Engineer: The target is a phage ABA sandwich domain-containing protein from the Bacillus cereus group. Its sequence is: MDTLSICNETVNHQVATEVLGWEFNSEEGCYYEVTCGAKSRVMEKHDWNPIENLNQSWKVIEHFKKKGFTYNLVEVTKELVEFLELEIIGLGDTLCRIYKETGEFFIFDSHESVANTPMQAICLTGIQVARGEVSHEHEDRNNE

The starting design is a 68-residue minibinder with three helices: MSPELKKEVGERLARIALELIDLYFEIKAEEPGSEEGEEVFAQAKKLARFLKKEFGIDALQVVLRRLQ

Predicted starting complex, target first:
């Protein structure tokens, strides 16, 4: 198994567990969703490949839309490279942005990733949003 | 600058940045690669960076509305 395949499996797992909140049962090789106190088997691990399957990566977008976020999916163009000061190798890639208004004009709670495909950009962005939410919850404790 | 004045200034400058981006794409549609269009884009970029640095305004969203 090459390095890209290992990275993809890790990202797929992170989307399932960190973004969608699914629980993994290693003995059964499947994911469970917990809703209203009940567990439902929702996906076999061998069928779960959002980094290569747009319908599956779109679950990330749907998940965050329910939380009040919205998104952009755009091709990285010359203008975007110059505007963001991206490296030249980003031309033709996909930028995914998942963001939520803060109530102030053009100030957003946002995360973005650039990747070779829309599915990869969506998955990576979704993981970053989910991790940002966890970090924010820890900071809400009375820490000085 | 008072927080209220700073907010108003930032919003006005963000609207100006939107107008410059719109103008850039109008020029590009009529005369691709013109020096005037590229200068308009350069000014929009400079303003957007200033807005992000000094006001925390997300200029990326301004540009993304036009790059789709």
């Amino acid at each position: 198994m090459d390095t890209l395949s290992i990275c993809n499996e890790t990202v797929n797992h992170q989307v399932a567990t960190e973004v969608l909140g699914w629980e993994f049962n290693s003995e059964e090789g499947c994911y469970y969703e917990v809703t209203c106190g009940a567990k439902s088997r929702v996906m076999e691990k061998h069928d779960w490949n959002p980094i290569e399957n747009l319908n599956q990566s779109w679950k990330v977008i749907e998940h965050f839309k329910k939380k009040g976020f919205t998104y952009n999916l755009v091709e990285v163009t010359k203008e975007l490279v110059e505007f963001l000061e991206l490296e030249i190798i980003g031309l033709g890639d996909t930028l995914c942005r998942i963001y939520k208004e803060t109530g102030e004009f053009f100030i957003f709670d946002s995360h973005e990733s650039v990747a070779n495909t829309p599915m990869q950009a969506i998955c990576l962005t979704g993981i970053q949003v989910a991790r940002g939410e966890v970090s924010h919850e820890h900071e809400d404790r009375n820490n000085e | 600058m008072s927080p209220e004045l700073k907010k108003e200034v930032g919003e006005r400058l963000a609207r100006i940045a939107l107008e410059l981006i719109d103008l850039y794409f109008e020029i590009k549609a009529e005369e691709p690669g013109s020096e005037e269009g590229e200068e308009v884009f350069a000014q929009a970029k400079k303003l957007a960076r200033f807005l992000k640095k000094e006001f925390g305004i997300d200029a990326l969203q301004v540009v993304l509305r036009r790059l789709q």

What does the site look like?

Analyst: The structures and outcomes we discuss come from a structural model, so they are plausible predictions that no measurement has verified. On the target, a helical stretch presents charged Lys78, Glu79 and Glu82 beside hydrophobic Leu80, Phe83 and Leu84. Strands contribute Asn72, Val74, Leu95, Arg97 and Tyr99, and a loop offers Phe105, Phe106 and Ile107.

Engineer: The first round is Ile57→Ser, in the binder's loop before helix 3. What happens?

Analyst: It comes out far behind the starting design in the prediction. Ile57 rests against the target's Phe106, while the serine variant has no reliable placement. A small polar side chain probably gives that aromatic ring too little cover.

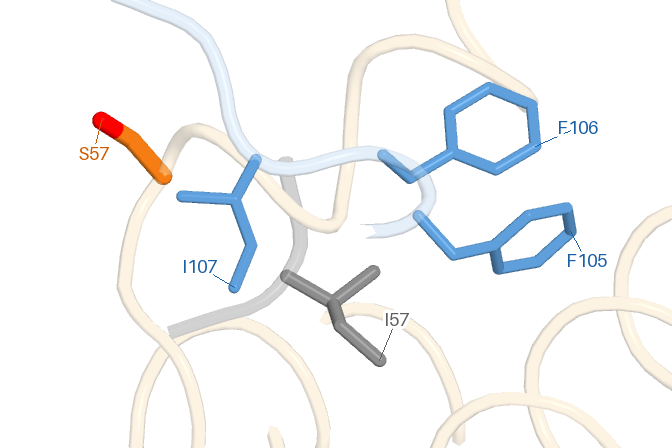
Ile57→Ser is overlaid on the earlier design's pose, with the old side chain gray, the new one orange, and target Phe105, Phe106 and Ile107 blue. In every panel, a dashed line is a polar contact in that particular model; the text goes by what most predictions agree on, which may be fewer bonds.

Engineer: What about Gln61→Tyr, in helix 3?

Analyst: Predicted affinity is lower. The glutamine hydrogen-bonds to the target's Arg97 and Tyr99 and lies against Phe108, whereas tyrosine only grazes Arg97. The binder's Ala14 gains contact with target Phe106, but that apparently cannot replace the lost hydrogen bonds.

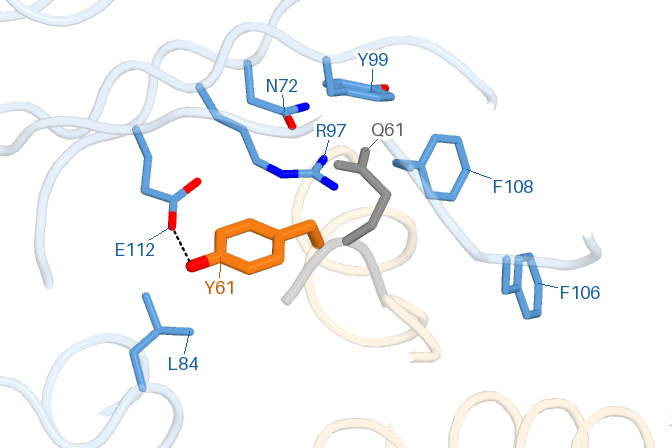
Gln61→Tyr is shown with target Arg97, Tyr99 and Phe108.

Engineer: How does Tyr24→Phe/Gly56→Glu/Leu60→His/Gln68→Leu fare?

Analyst: By the model, it is much less likely to bind. Originally, Tyr24 hydrogen-bonds to target Glu79 and Leu60 sits against target Leu84 and Glu112, while Gly56 and Gln68 make only glancing contact. Removing the hydroxyl or making position 60 polar could hurt, but the variant's placement is uncertain and no single mutation can be blamed.

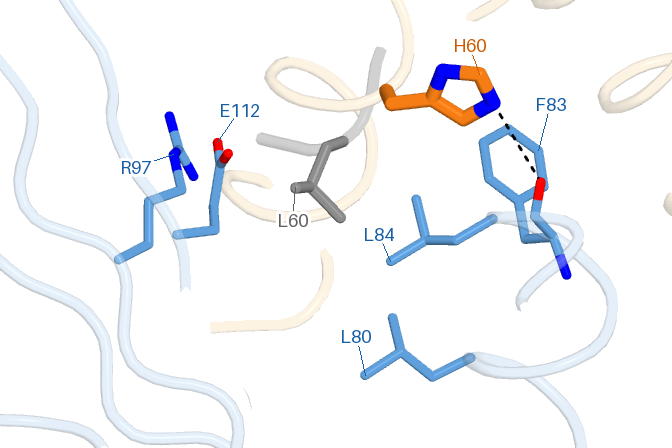
Leu60→His is shown among target Phe83, Leu84 and Glu112.

Engineer: And Gln61→Glu on its own?

Analyst: It is inferior by the score. Glutamate has nearly the shape of glutamine and might seem a natural partner for the target's Arg97, yet no dependable complex emerges. Since tyrosine also falls short, I infer that this spot suits an amide, which can both donate and accept hydrogen bonds.

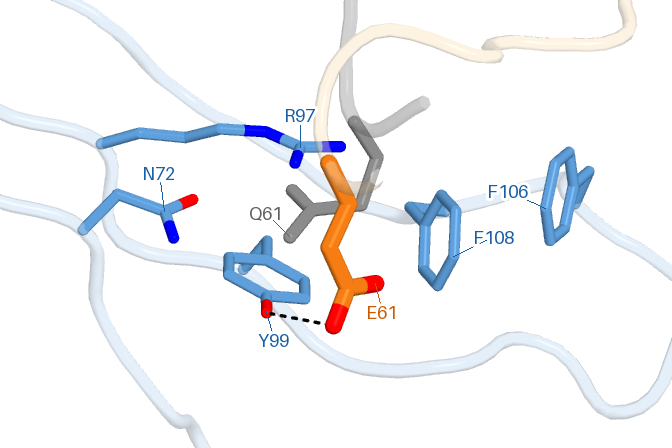
Gln61→Glu appears beside target Asn72, Arg97 and Tyr99.

Engineer: What does Asp58→Ala do in the loop before helix 3?

Analyst: It lowers predicted affinity. Asp58 forms a salt bridge with target Arg97, touches Phe108 and shares a backbone hydrogen bond with Phe106. Alanine could in principle keep the backbone bond but cannot pair charges, which is the likely cost. Its own contacts remain unresolved.

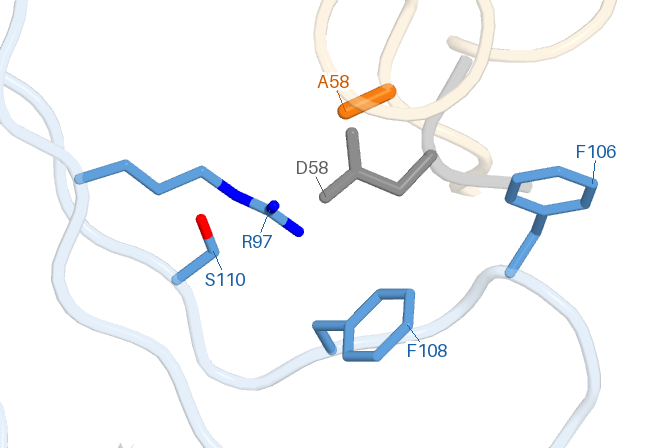
Asp58→Ala is shown with target Arg97, Phe106 and Phe108.

Engineer: Does Ala48→Thr, in helix 2, change anything?

Analyst: The two come out about level in the prediction. Both side chains touch the target's Phe83, so there seems to be room for a slightly larger residue without any reward for it. Ala48 stays.

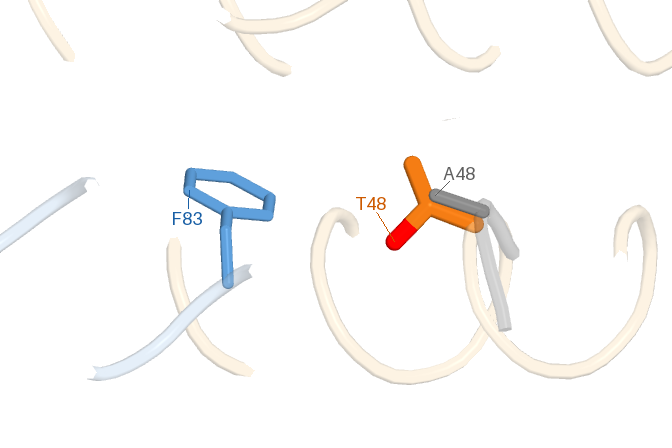
Ala48→Thr is shown next to target Phe83.

Engineer: The next round combines Phe41→Leu/Ile57→Val/Gln61→Glu/Leu67→Gln. Where does it land?

Analyst: Behind the start in the prediction, and without a trustworthy arrangement on the target. The binder's Phe41, Ile57 and Leu67 originally meet target Glu79, Phe106 and Leu80, respectively, and each becomes smaller or more polar. Gln61→Glu is already unfavorable alone, so the effect of the others is unclear.

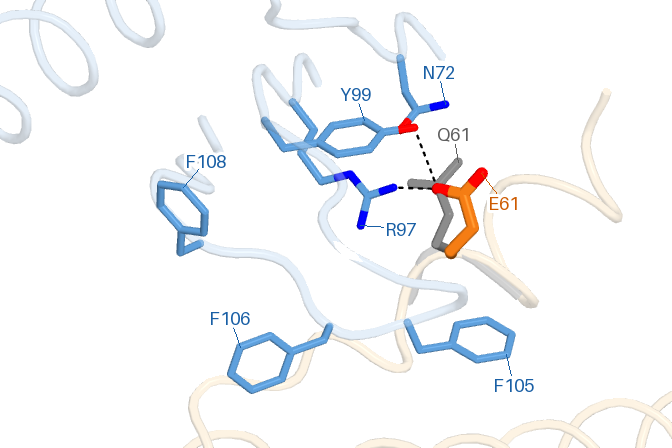
Gln61→Glu, one mutation of this set, is drawn with target Arg97, Tyr99 and Phe108.

Engineer: How about Lys28→Phe, in helix 1?

Analyst: That variant is less likely to bind, by the model. Lys28 makes a salt bridge with the target's Glu79, which phenylalanine cannot do. The new contacts are uncertain, but a hydrophobic ring plausibly suits this charged patch poorly.

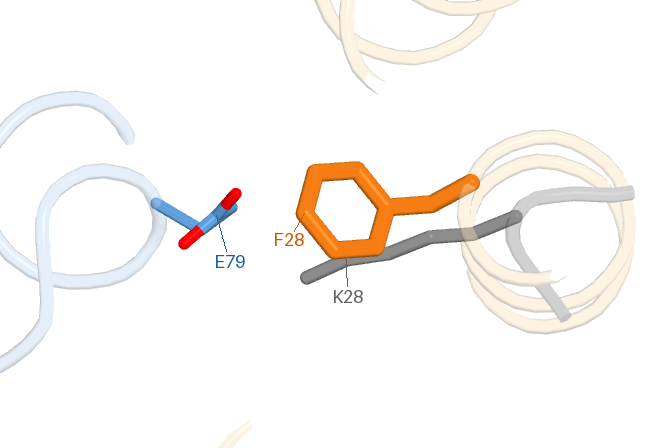
Lys28→Phe is shown near target Glu79.

Engineer: And Leu64→Thr, in helix 3?

Analyst: Predicted affinity drops. Leucine reaches Asn72, Val74 and Leu95 on the target's strands. Threonine is shorter and more polar and probably leaves that surface underfilled, though the model cannot place the variant with confidence.

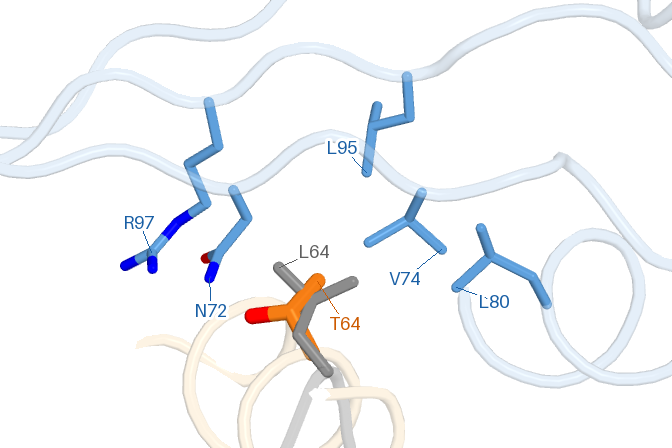
Leu64→Thr is shown with target Asn72, Val74 and Leu95.

Engineer: What comes of Tyr24→Lys/Lys28→Arg/Ala48→Phe/Leu60→Asn?

Analyst: By the score it is inferior, so the start is still the best design so far. No clear binding geometry emerges. Positive residues at 24 and 28 might suit target Glu79, but Phe48 could crowd target Phe83, and Asn60 gives up a hydrophobic partner for target Leu84. This round cannot separate those effects.

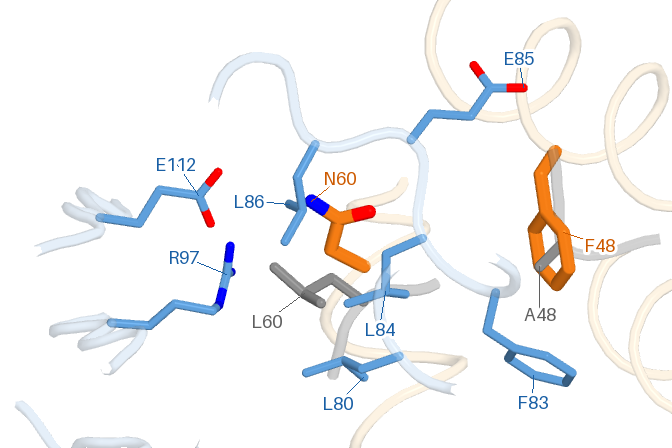
Leu60→Asn and Ala48→Phe appear with target Phe83, Leu84 and Glu112.

Engineer: What about Glu11→Gln/Gly56→Lys/Ile57→Tyr/Ala59→Phe?

Analyst: It comes out far ahead in the prediction, and all four mutations carry forward. Tyr57 covers both Phe105 and Phe106 of the target, where isoleucine meets only Phe106. Position 59, in helix 3, switches from target Phe83 to Phe106. Gln11, in helix 1, keeps the contact with Phe105, and Lys56, like the glycine, only brushes the target's loop.

Elsewhere, the binder's Lys45 and Leu60 gain contact with target Glu82 and Phe83, respectively, and its Asp58 comes near the like-charged target Glu112. Binder Arg15, Gln61 and Val62 lose their respective contacts with Phe105, Phe108 and Phe106. The new aromatic cluster is a plausible source of the gain, but no mutation is isolated.

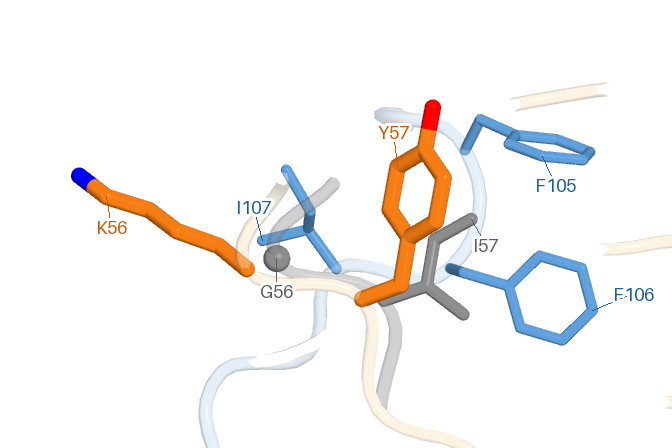
Ile57→Tyr and Gly56→Lys are shown with target Phe105, Phe106 and Ile107.

Engineer: From that design, how does Tyr24→Phe/Lys28→Met/Glu38→Gln/Leu64→Pro do?

Analyst: Predicted affinity is far lower, with no settled position on the target. The mutations remove the groups through which Tyr24 and Lys28 bond to target Glu79, and the charge that pairs Glu38 with target Lys78. Proline also replaces a leucine lying against target Asn72, Leu80 and Leu95, and may distort helix 3. Any of these could contribute.

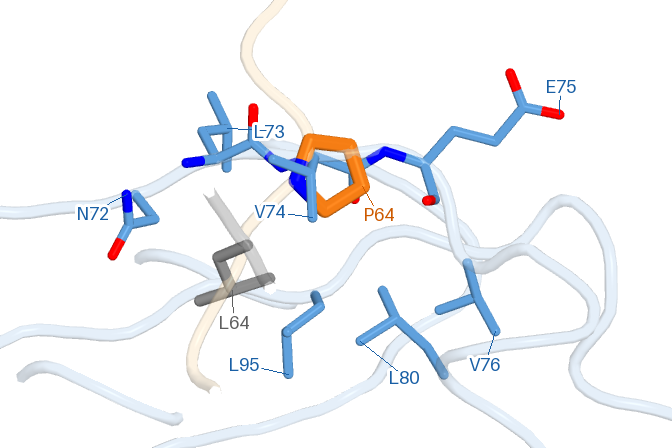
Leu64→Pro is overlaid on the earlier design's pose, near target Asn72, Leu80 and Leu95.

Engineer: What happens with the charge reversal Lys28→Glu?

Analyst: It is superior by the score and becomes the best design so far. The salt bridge to target Glu79 gives way to one with neighboring Lys78. Glu28 remains close to the negative Glu79, so the new pairing apparently outweighs that repulsion.

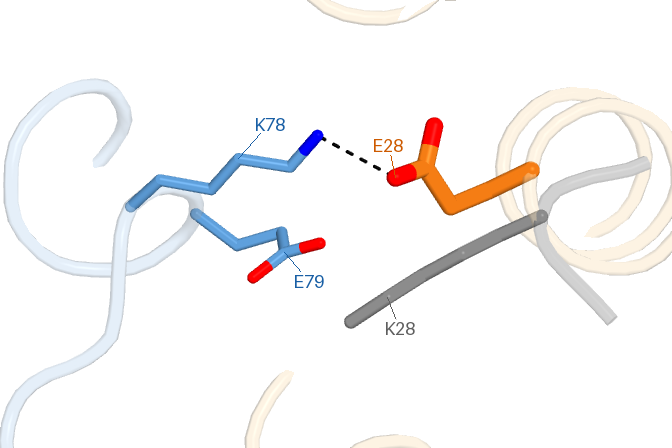
Lys28→Glu is shown with target Lys78 and Glu79.

Engineer: And Leu18→Ala/Lys45→Glu/Leu64→Phe/Leu67→Val?

Analyst: The model makes it much less likely to bind. Position 18 shifts from target Phe106 to Phe105. Glu45 keeps target Phe83, but loses Glu82 and sits near the like-charged Glu79. Phe64 trades target Leu95 for Val74, and Val67 no longer reaches Leu80.

The binder's Tyr24 also loses its hold on Glu79, and its Gln11 leaves Phe105. New contacts from binder Tyr57 to target Ile107 and a salt bridge from binder Arg66 to Glu79 do not compensate. The interface seems broadly rearranged, with no single cause identifiable.

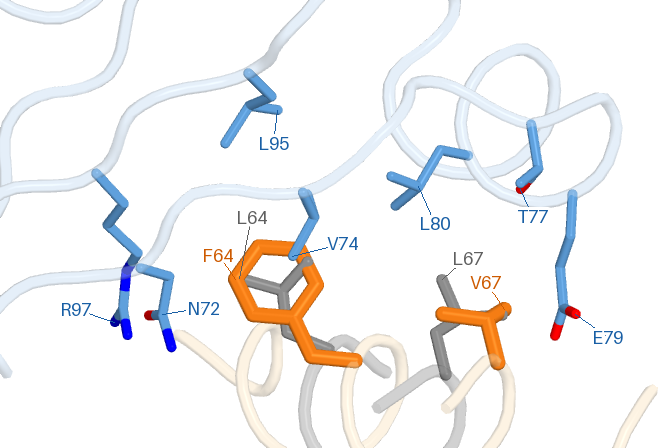
Leu64→Phe and Leu67→Val appear with target Val74, Glu79, Leu80 and Leu95.

Engineer: How does Lys46→Glu, in helix 2, turn out?

Analyst: Predicted affinity is higher, and the mutation is kept. Lys46 has no consistent partner on the target, and Glu46 merely lies near the target's Glu85, a like charge. The contacts do not explain this gain.

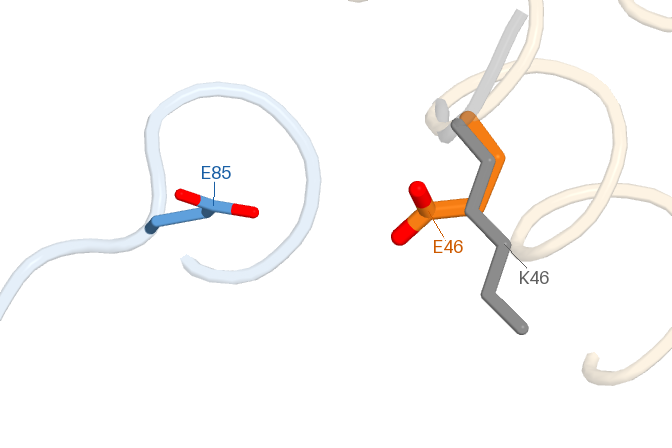
Lys46→Glu is shown near target Glu85.

Engineer: What about Glu28→Gln?

Analyst: It falls behind the best design so far in the prediction. Glutamine only skims target Lys78 and Glu79, and the salt bridge is gone. The binder's Tyr24 gains a hydrogen bond to Lys78, while its Lys45 loses a salt bridge to Glu82. With side-chain size nearly unchanged, this suggests that the charge of Glu28 matters.

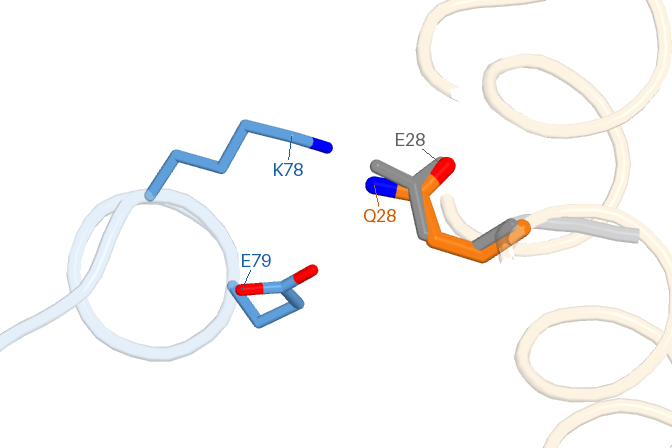
Glu28→Gln is shown beside target Lys78 and Glu79.

Engineer: How does Gln11→Arg/Gly33→Pro/Glu46→Ala/Lys56→Thr compare?

Analyst: It is far inferior by the score, and its placement is unreliable. Before these mutations, Gln11 touches target Phe105, Lys56 now rests on Ile107, and Gly33 sits at the fringe of Lys78. Disturbing those contacts, stiffening a loop with proline or giving up Glu46 might each play a part.

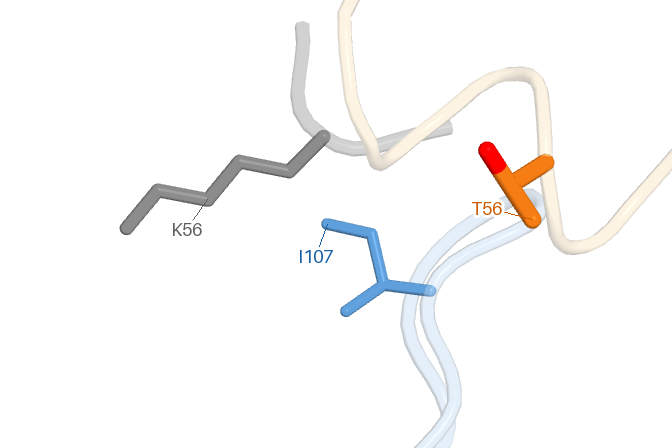
Lys56→Thr is overlaid on the earlier design's pose, beside target Ile107.

Engineer: Which design is best overall?

Analyst: The one carrying Glu11→Gln/Lys28→Glu/Lys46→Glu/Gly56→Lys/Ile57→Tyr/Ala59→Phe. It comes out far ahead of the start in the prediction, with a confidently modelled interface. Its sequence is: MSPELKKEVGQRLARIALELIDLYFEIEAEEPGSEEGEEVFAQAKELARFLKKEFKYDFLQVVLRRLQ

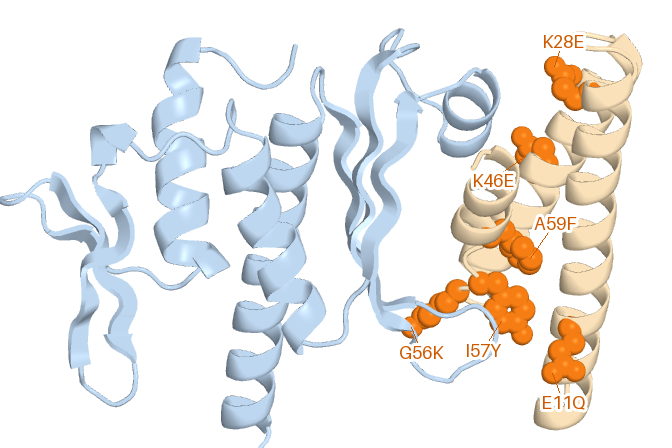
The whole final complex shows the target in pale blue and the binder in pale orange, with side chains that differ from the start as orange spheres.

Engineer: So what does this target want from a binder?

Analyst: The predictions favor hydrophobic cover for the target's Phe105 and Phe106, supplied here by Leu18, Tyr57 and Phe59, although the two aromatics are supported only as part of a combined change. Beside them, they favor binder Asp58 paired with target Arg97, and a neutral Gln61 hydrogen-bonding to Asn72, Arg97 and Tyr99. The binder's leucines at 60, 64 and 67 cover the target's Leu80, Phe83, Leu84 and Leu95, and either alanine or threonine fits at 48.

Along the charged edge, the favored design pairs its Tyr24 with target Glu79, Glu28 with Lys78, Lys45 with Glu82 and Glu85, and Arg49 with Glu85. Binder Glu46 is also favored, for unclear reasons. The clearest things to avoid in the binder, by the predictions, are serine at 57, alanine at 58, tyrosine or glutamate at 61, threonine at 64, and phenylalanine or glutamine at 28.